Scientist: The target is a bacterial DUF1844 domain-containing protein, possibly just one domain of it. Its sequence is: MDAKEEVLNREKESEENSKKRESENQIPPLKMSFSLFISSLGMQALMHLGEIVNPLTNKKEQDLKQAKQTIDILEILEQKTKGNLDKDEEQMLKNLLYEVMMKYVEKNK

The starting design is an 88-residue minibinder: DSETAKRVVKYVLRFFLRAARRAVKEGDKEALYQIAQDAYAFRLFPINDEEIREAVYRFVELLEKLVSGEGDEEEVLEEMEEVIEELD

Predicted starting complex, target first:
């Protein structure tokens, strides 16, 4: 009985240590800045516009419905952040949005 | 097409460059570190266009030199700008 209980405790302790090490060794995600967030949305819009490859398929695939949804998110962000961005953030968002909107119009003809 | 992707990437890199210049001018090492982390995360986006990918990787490499204090800051910043401008 004591030998069985000791073995079970060691297995339980080993599993707990593995979970703690996994949690402690897990690199926390980088703090998401606004500029990184809108940059990734811009890249997602390009992907749905077929301007860069879809990393899951390794093919340039066009999905104009998804492109429009991503562009709509960027427009919502532009409106909701009005007056709350520094000059550089505002200019980048404006430029990204312009590029993906213009490409969307071109492809949606 | 890759031209639209180049322009989008150039706007993103120009943002990082302006932020890095401001951080260097102000002596704000924490801001510079945060900018480098953002640019590193952006680099992880899978880009198949070799010219764009090489530019992003080189830009991030130079930005890491700024963070580590390697080389002359103004020369590194100028080289970062050159990387962006060579993306036609």
């Amino acid at each position: 009985m004591d030998a069985k209980e000791e073995v079970l405790n060691r297995e339980k302790e080993s599993e707990e240590n593995s979970k703690k090490r996994e949690s402690e060794n897990q690199i926390p995600p980088l703090k998401m800045s606004f500029s990184l967030f809108i940059s990734s949305l811009g890249m997602q819009a390009l992907m749905h516009l077929g301007e860069i490859v879809n990393p899951l398929t390794n093919k340039k695939e066009q999905d104009l419905k998804q492109a429009k949804q991503t562009i709509d998110i960027l427009e919502i962000l532009e409106q909701k952040t009005k007056g709350n961005l520094d000059k550089d953030e505002e200019q980048m968002l404006k430029n990204l949005l312009y590029e993906v909107m213009m490409k969307y119009v071109e492809k949606n003809k | 097409d890759s031209e639209t992707a180049k322009r989008v990437v150039k706007y993103v890199l120009r943002f990082f460059l302006r932020a890095a210049r401001r951080a260097v001018k102000e002596g704000d090492k924490e801001a510079l570190y945060q900018i480098a982390q953002d640019a590193y995360a952006f680099r992880l986006f899978p880009i198949n266009d070799e010219e764009i990918r090489e530019a992003v990787y080189r830009f991030v490499e130079l930005l890491e030199k700024l963070v580590s204090g390697e080389g002359d800051e103004e020369e590194v910043l100028e080289e970062m700008e050159e990387v962006i401008e060579e993306l036609d």

Where does it sit on the target?

Colleague: On a largely helical surface that includes the target's Leu36, Met43, Met92 and Leu96, with Asp88, Glu99 and Lys103 supplying charges. The structures are computed, and each effect on binding comes from a calculation rather than an experiment.

Scientist: The first step changes the binder's arginine 22 to glutamate. Does that variant hold onto the target as well as the start?

Colleague: No, it is predicted to hold on less well. Arg22, in the first helix, forms a salt bridge with the target's Asp88, while glutamate finds no steady contact. Reversing the charge probably trades attraction for repulsion. The start remains the current lead.

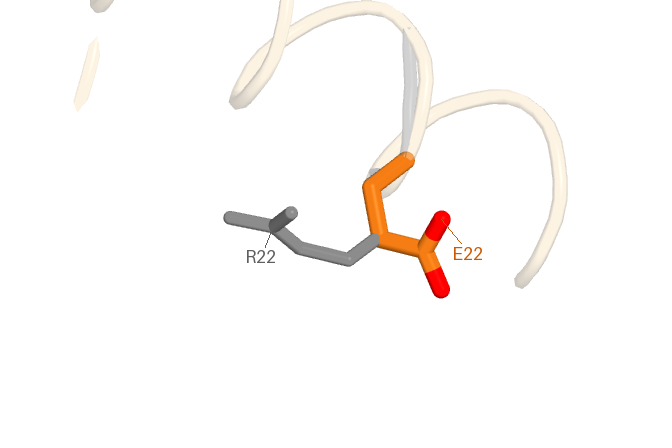
Arginine 22 to glutamate, with the old side chain gray and the new one orange; target residues, blue in these close-ups, are too distant to appear here. Throughout, dashed lines are the polar contacts of just the one model drawn; a bond that most other predictions lack is treated as absent in the text.

Scientist: Would you expect aspartate 38 to asparagine to help the binder engage?

Colleague: No, it should hinder engagement. Asp38, in the second helix, hydrogen-bonds to the target's Ser33. Asparagine only grazes that serine, Met32 and Leu36. The neutral amide is similar in size but presumably a poorer acceptor than the carboxylate, so Asp38 stays.

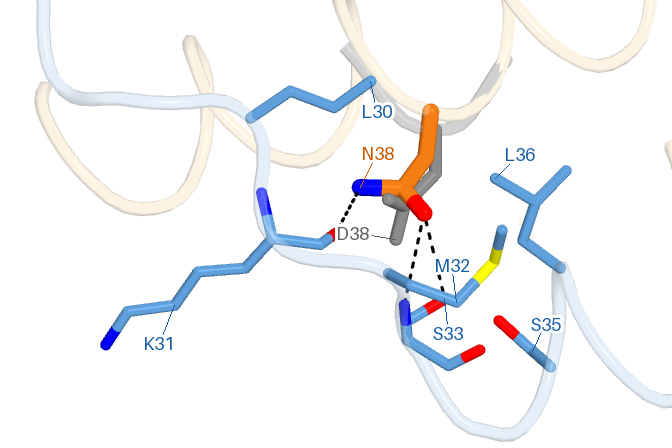
Aspartate 38 to asparagine, near the target's Met32, Ser33 and Leu36.

Scientist: Tell me whether phenylalanine 15 to aspartate affects binding.

Colleague: Predicted binding weakens sharply. Phe15, in the first helix, lies against the target's Ser35, Asp88, Glu89 and Met92. Aspartate keeps Met92 and hydrogen-bonds to Ser35, but the binder shifts. Its Arg18 gains a salt bridge to the target's Asp88, and its Asp38 meets Leu36. That apparently cannot make up for losing the ring and bringing an acid near two others.

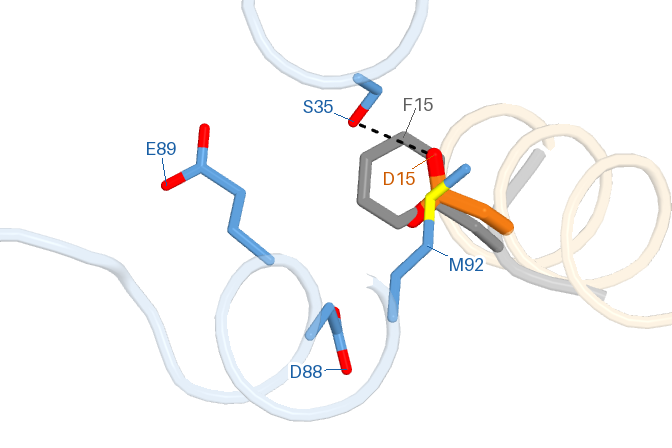
Phenylalanine 15 to aspartate, with the target's Ser35, Asp88, Glu89 and Met92.

Scientist: Could threonine 4 to lysine boost binding?

Colleague: No, it likely reduces binding a great deal. Thr4, early in the first helix, rests against the target's Lys103. With lysine, the prediction cannot place the binder reliably, so there are no new contacts to interpret. A long, positive side chain may be unwelcome beside another lysine.

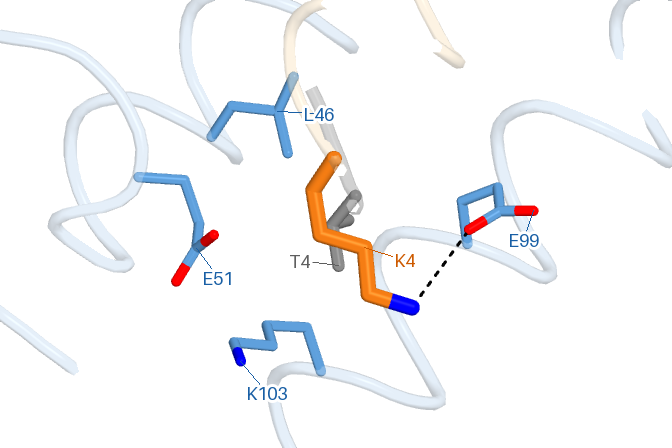
Threonine 4 to lysine, with the target's Leu46, Glu51, Glu99 and Lys103.

Scientist: Suppose I'm deciding whether to order phenylalanine 15 to leucine. Is it better or worse than the current lead?

Colleague: Much worse, by prediction. Leucine reaches the same four target residues as phenylalanine, and the binder's Tyr11 even gains a hydrogen bond to the target's Glu99, so the contacts don't explain the drop. Taken with the aspartate result, it suggests that the broad, flat ring matters beyond simply being hydrophobic.

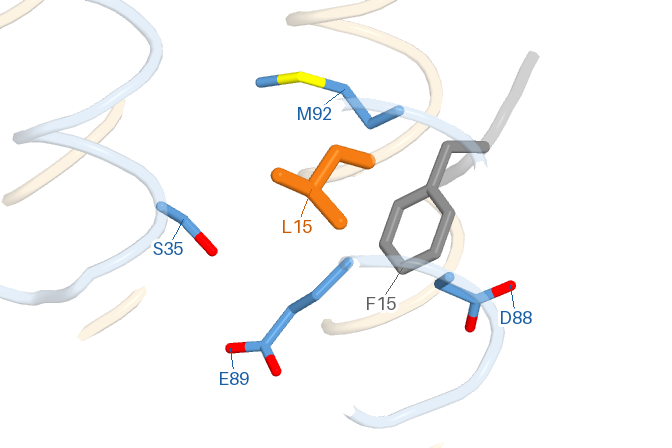
Phenylalanine 15 to leucine, with the target's Ser35, Asp88, Glu89 and Met92.

Scientist: With alanine 41 to phenylalanine, does the binder hold on as well as before?

Colleague: Yes, about as well in the model. Ala41, in the second helix, touches the target's Leu36, and phenylalanine adds Leu30. There seems to be room for a ring but no reward for it, so alanine stays.

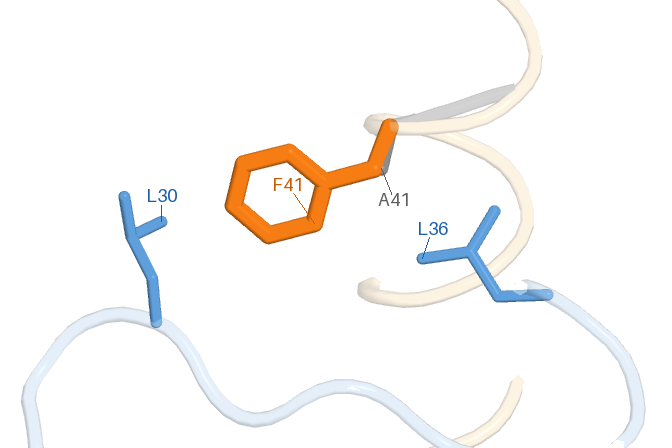
Alanine 41 to phenylalanine, beside the target's Leu30 and Leu36.

Scientist: Should phenylalanine 45 to leucine help engagement?

Colleague: No, it is expected to hinder it. Phe45, in the loop after the second helix, contacts the target's Met43 and Ile52. Leucine keeps Met43 but exchanges Ile52 for Ser40. Swapping a hydrophobic partner for a polar one may contribute, though that doesn't establish that a ring is required.

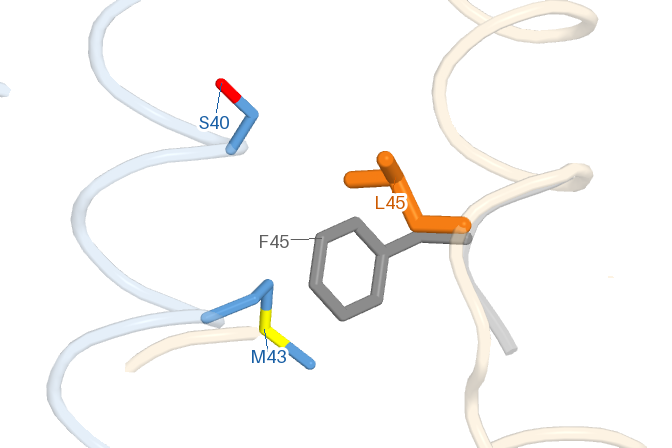
Phenylalanine 45 to leucine, with the target's Ser40 and Met43.

Scientist: Does tyrosine 11 to histidine affect binding?

Colleague: It seems to: predicted binding improves. Both rings sit in the first helix against the target's Asn95 and Glu99, but histidine adds a hydrogen bond to Glu99. Its shorter side chain plausibly puts a donor within easier reach of the carboxylate. This variant becomes the current lead.

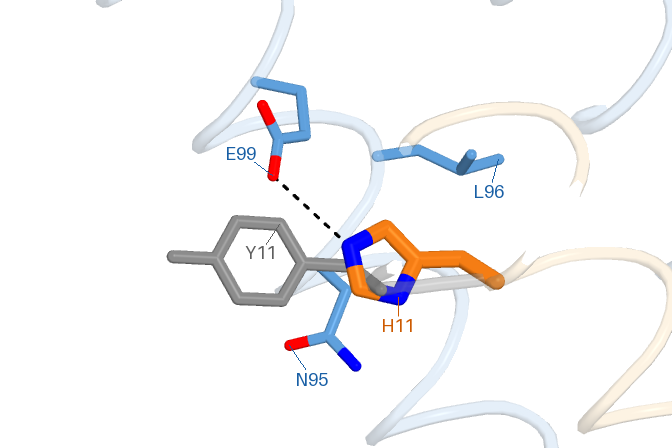
Tyrosine 11 to histidine, with the target's Asn95, Leu96 and Glu99.

Scientist: Could arginine 22 to lysine strengthen binding?

Colleague: No, binding likely stays level. In the current lead, Arg22 forms salt bridges with the target's Asp86 and Asp88, while lysine keeps only the one to Asp88. Given the glutamate result, positive charge appears to matter more than which residue supplies it. Arginine stays.

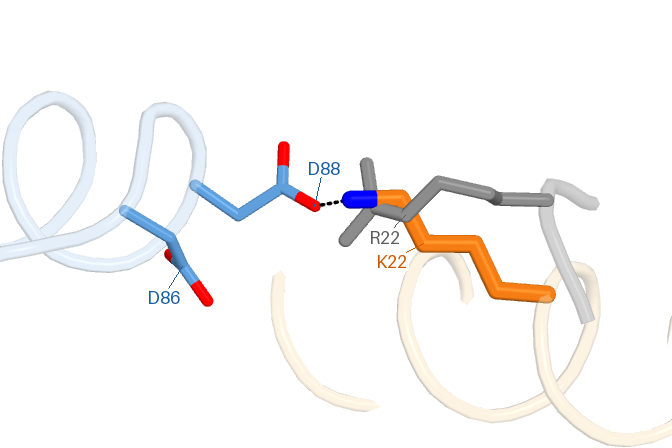
Arginine 22 to lysine, near the target's Asp86 and Asp88.

Scientist: If I ordered glutamine 37 to histidine, would it bind better or worse?

Colleague: Neither; the prediction is about the same. Gln37, in the second helix, brushes the target's Leu30, and histidine brushes Leu30 and Lys31. Such glancing contacts probably contribute little, and the current lead stands.

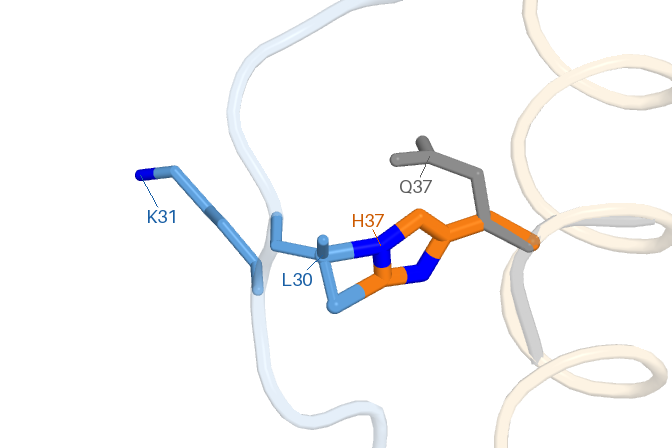
Glutamine 37 to histidine, near the target's Leu30 and Lys31.

Scientist: Does the valine 67 to isoleucine variant keep its hold?

Colleague: Yes, it is modelled to hold just as well. This position is in the third helix, and neither side chain contacts the target consistently, so the extra carbon has little to offer the interface. Valine stays.

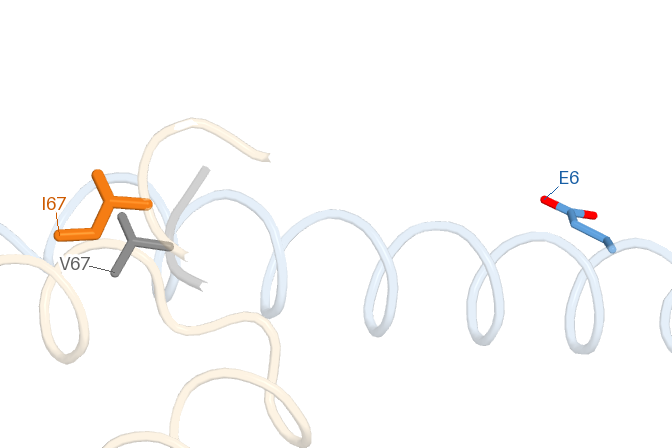
Valine 67 to isoleucine, with the target's Glu6.

Scientist: Would you expect arginine 18 to tyrosine, together with glutamate 64 to lysine, to help?

Colleague: No, the pair should hinder engagement severely. Arg18, in the first helix, lies against the target's Asp88, which tyrosine hardly reaches. Position 64, in the third helix, has no lasting target contact either way. Losing a positive charge beside Asp88 is a plausible cause, but neither replacement is tested alone. Both are dropped.

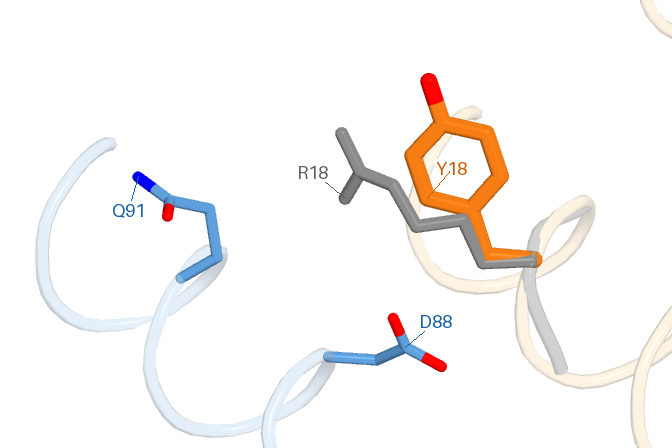
Arginine 18 to tyrosine, with the target's Asp88 and Gln91.

Scientist: Tell me whether alanine 5 to valine makes a difference.

Colleague: It doesn't appear to change predicted binding. Ala5, in the first helix, skims the target's Leu46, Glu51 and Ile52. Valine settles against the last two, but the binder's Val9 loses the target's Met43. The gain and loss may cancel, and alanine stays.

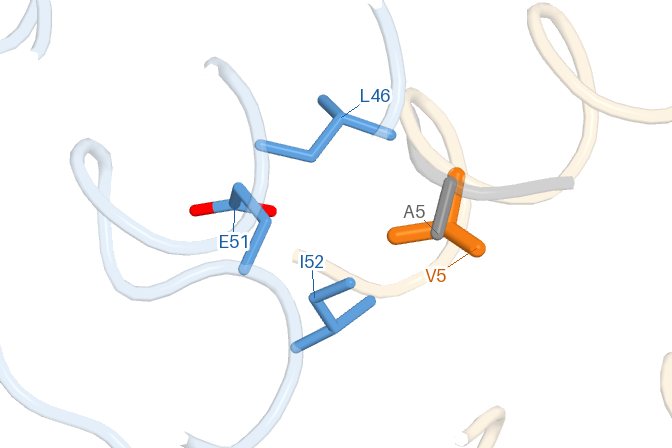
Alanine 5 to valine, with the target's Leu46, Glu51 and Ile52.

Scientist: Could threonine 4 to tyrosine plus leucine 44 to tyrosine boost binding?

Colleague: No, they likely reduce it greatly. Tyr4 keeps the target's Lys103 and adds Met102, and the binder's Arg18 gains a salt bridge to Asp88. In the second helix, Tyr44 loses the faint contact that leucine makes with the target's Ile27. These contacts don't account for so large a drop. Bulk at position 4 is a suspect, but this step cannot separate the replacements, and neither is kept.

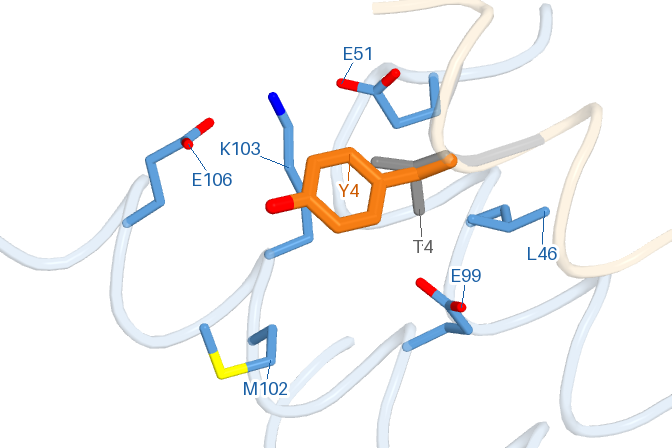
Threonine 4 to tyrosine, with the target's Glu99, Met102 and Lys103.

Scientist: What about ordering alanine 5 to proline with phenylalanine 45 to aspartate: better or worse?

Colleague: Neither; computed binding is about the same. Proline, which helices often tolerate near their start, makes firmer contact than alanine with the target's Glu51 and Ile52. Phe45 rests on the target's Met43 in the current lead, and aspartate scarcely touches it. One replacement might offset the other, or position 45 may be more tolerant than leucine suggests. The current lead is unchanged.

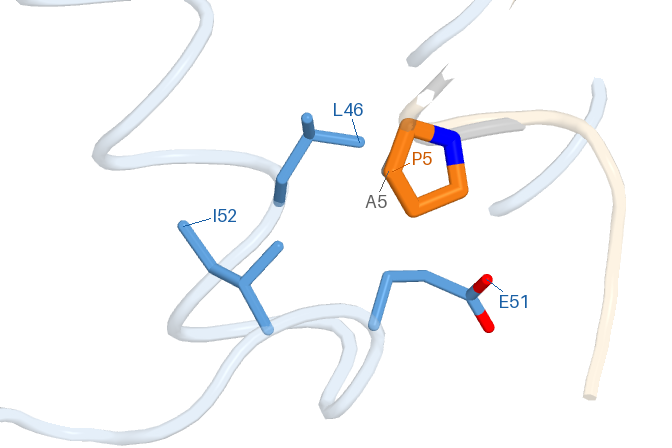
Alanine 5 to proline, with the target's Leu46, Glu51 and Ile52.

Scientist: Does the binder still hold on with tyrosine 33 to glutamine and tyrosine 40 to alanine?

Colleague: Yes, equally well by prediction. Both are in the second helix, where Tyr33 grazes the target's Arg10 and Tyr40 leans on its Ile27. The replacements lose both contacts, which suggests these are peripheral. With nothing gained, the tyrosines stay.

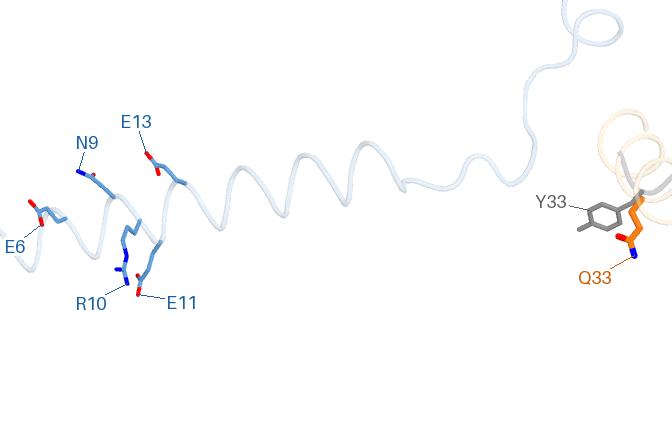
Tyrosine 33 to glutamine, near the target's Asn9, Arg10 and Glu13.

Scientist: Would threonine 4 to valine with asparagine 48 to glutamine help it engage?

Colleague: Yes, they should help. Valine, about threonine's size but nonpolar, keeps the target's Lys103 and adds Leu46, Glu51 and Glu99. In the binder's loop, Gln48 retains asparagine's contact with the target's Val53 and, being one carbon longer, can reach Asn58 for a hydrogen bond. Either or both could explain the gain. Both join His11 in the new current lead.

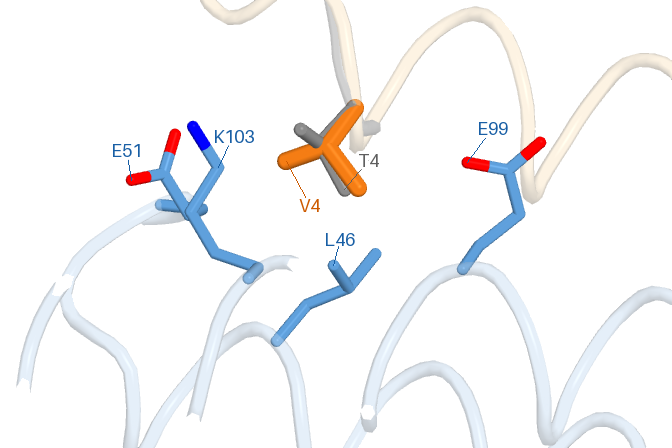
Threonine 4 to valine, with the target's Leu46, Glu51, Glu99 and Lys103.

Scientist: Does tyrosine 33 to glutamate affect binding?

Colleague: Not appreciably, in the prediction. Neither Tyr33 in the current lead nor glutamate has a stable target contact, which probably explains why the added charge makes no difference. Tyrosine stays.

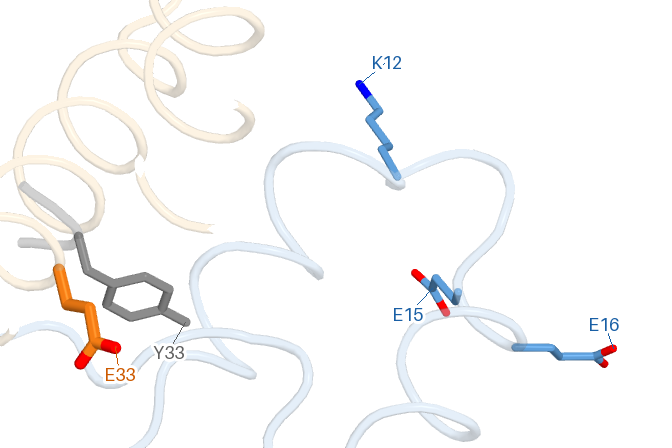
Tyrosine 33 to glutamate, with the target's Lys12, Glu15 and Glu16.

Scientist: Could valine 4 to tyrosine boost binding?

Colleague: No, it likely weakens binding drastically. Of valine's four target partners, tyrosine keeps only Lys103. The binder's Ser2 also loses its packing and hydrogen bond with the target's Glu51, and Gln48 loses its bond to Asn58. The ring seems too bulky to let this end of the binder settle, so valine stays.

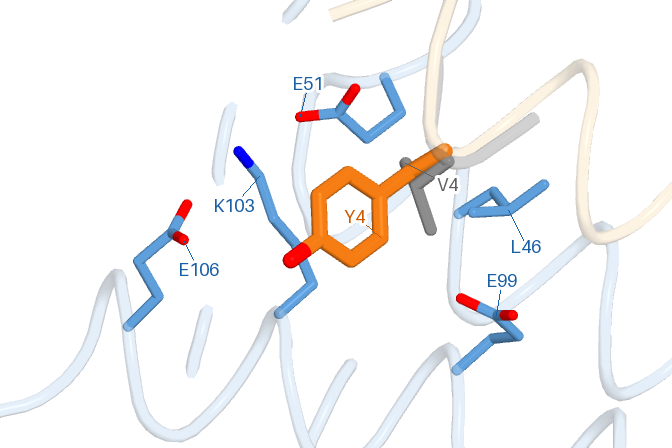
Valine 4 to tyrosine, with the target's Leu46, Glu51, Glu99 and Lys103.

Scientist: Which design comes out best overall?

Colleague: The one carrying tyrosine 11 to histidine, threonine 4 to valine and asparagine 48 to glutamine. It is predicted to bind far better than the start, with a confidently modelled interface. Its sequence is: DSEVAKRVVKHVLRFFLRAARRAVKEGDKEALYQIAQDAYAFRLFPIQDEEIREAVYRFVELLEKLVSGEGDEEEVLEEMEEVIEELD

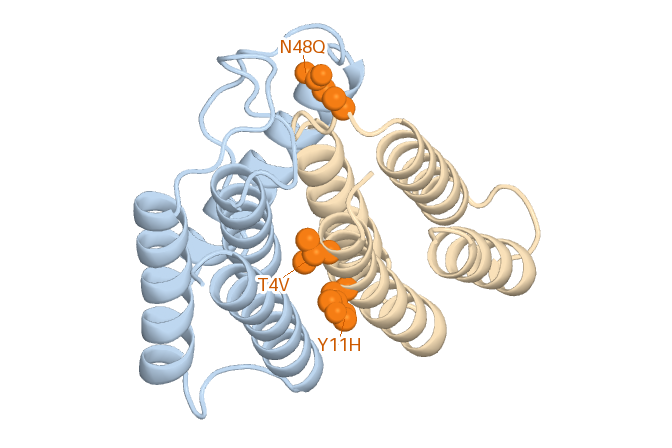
The final complex, with the target pale blue, the binder pale orange and side chains that differ from the start as orange spheres.

Scientist: So what does this target want from a binder?

Colleague: The predictions favor a first helix with a compact residue such as valine at 4, histidine at 11 bonding to the target's Glu99, and phenylalanine at 15 against its Met92. They favor positive charge at 22, and probably 18, facing the target's Asp88. Beyond that helix, they favor aspartate at 38 for the target's Ser33 and perhaps glutamine at 48 for its Asn58.

The binder's Arg7 also pairs with the target's Glu99, while its Val8, Val9, Val12, Phe42 and Ile47 cover the hydrophobic patch around Met43, Leu46 and Met92, though none of these is varied. Binder positions 5, 33, 37, 40, 41 and 67 offer no gain with the residues tried, and the evidence at 45 is mixed. The predictions argue against long or bulky side chains at 4, leucine or aspartate at 15, glutamate at 22, asparagine at 38 and leucine at 45.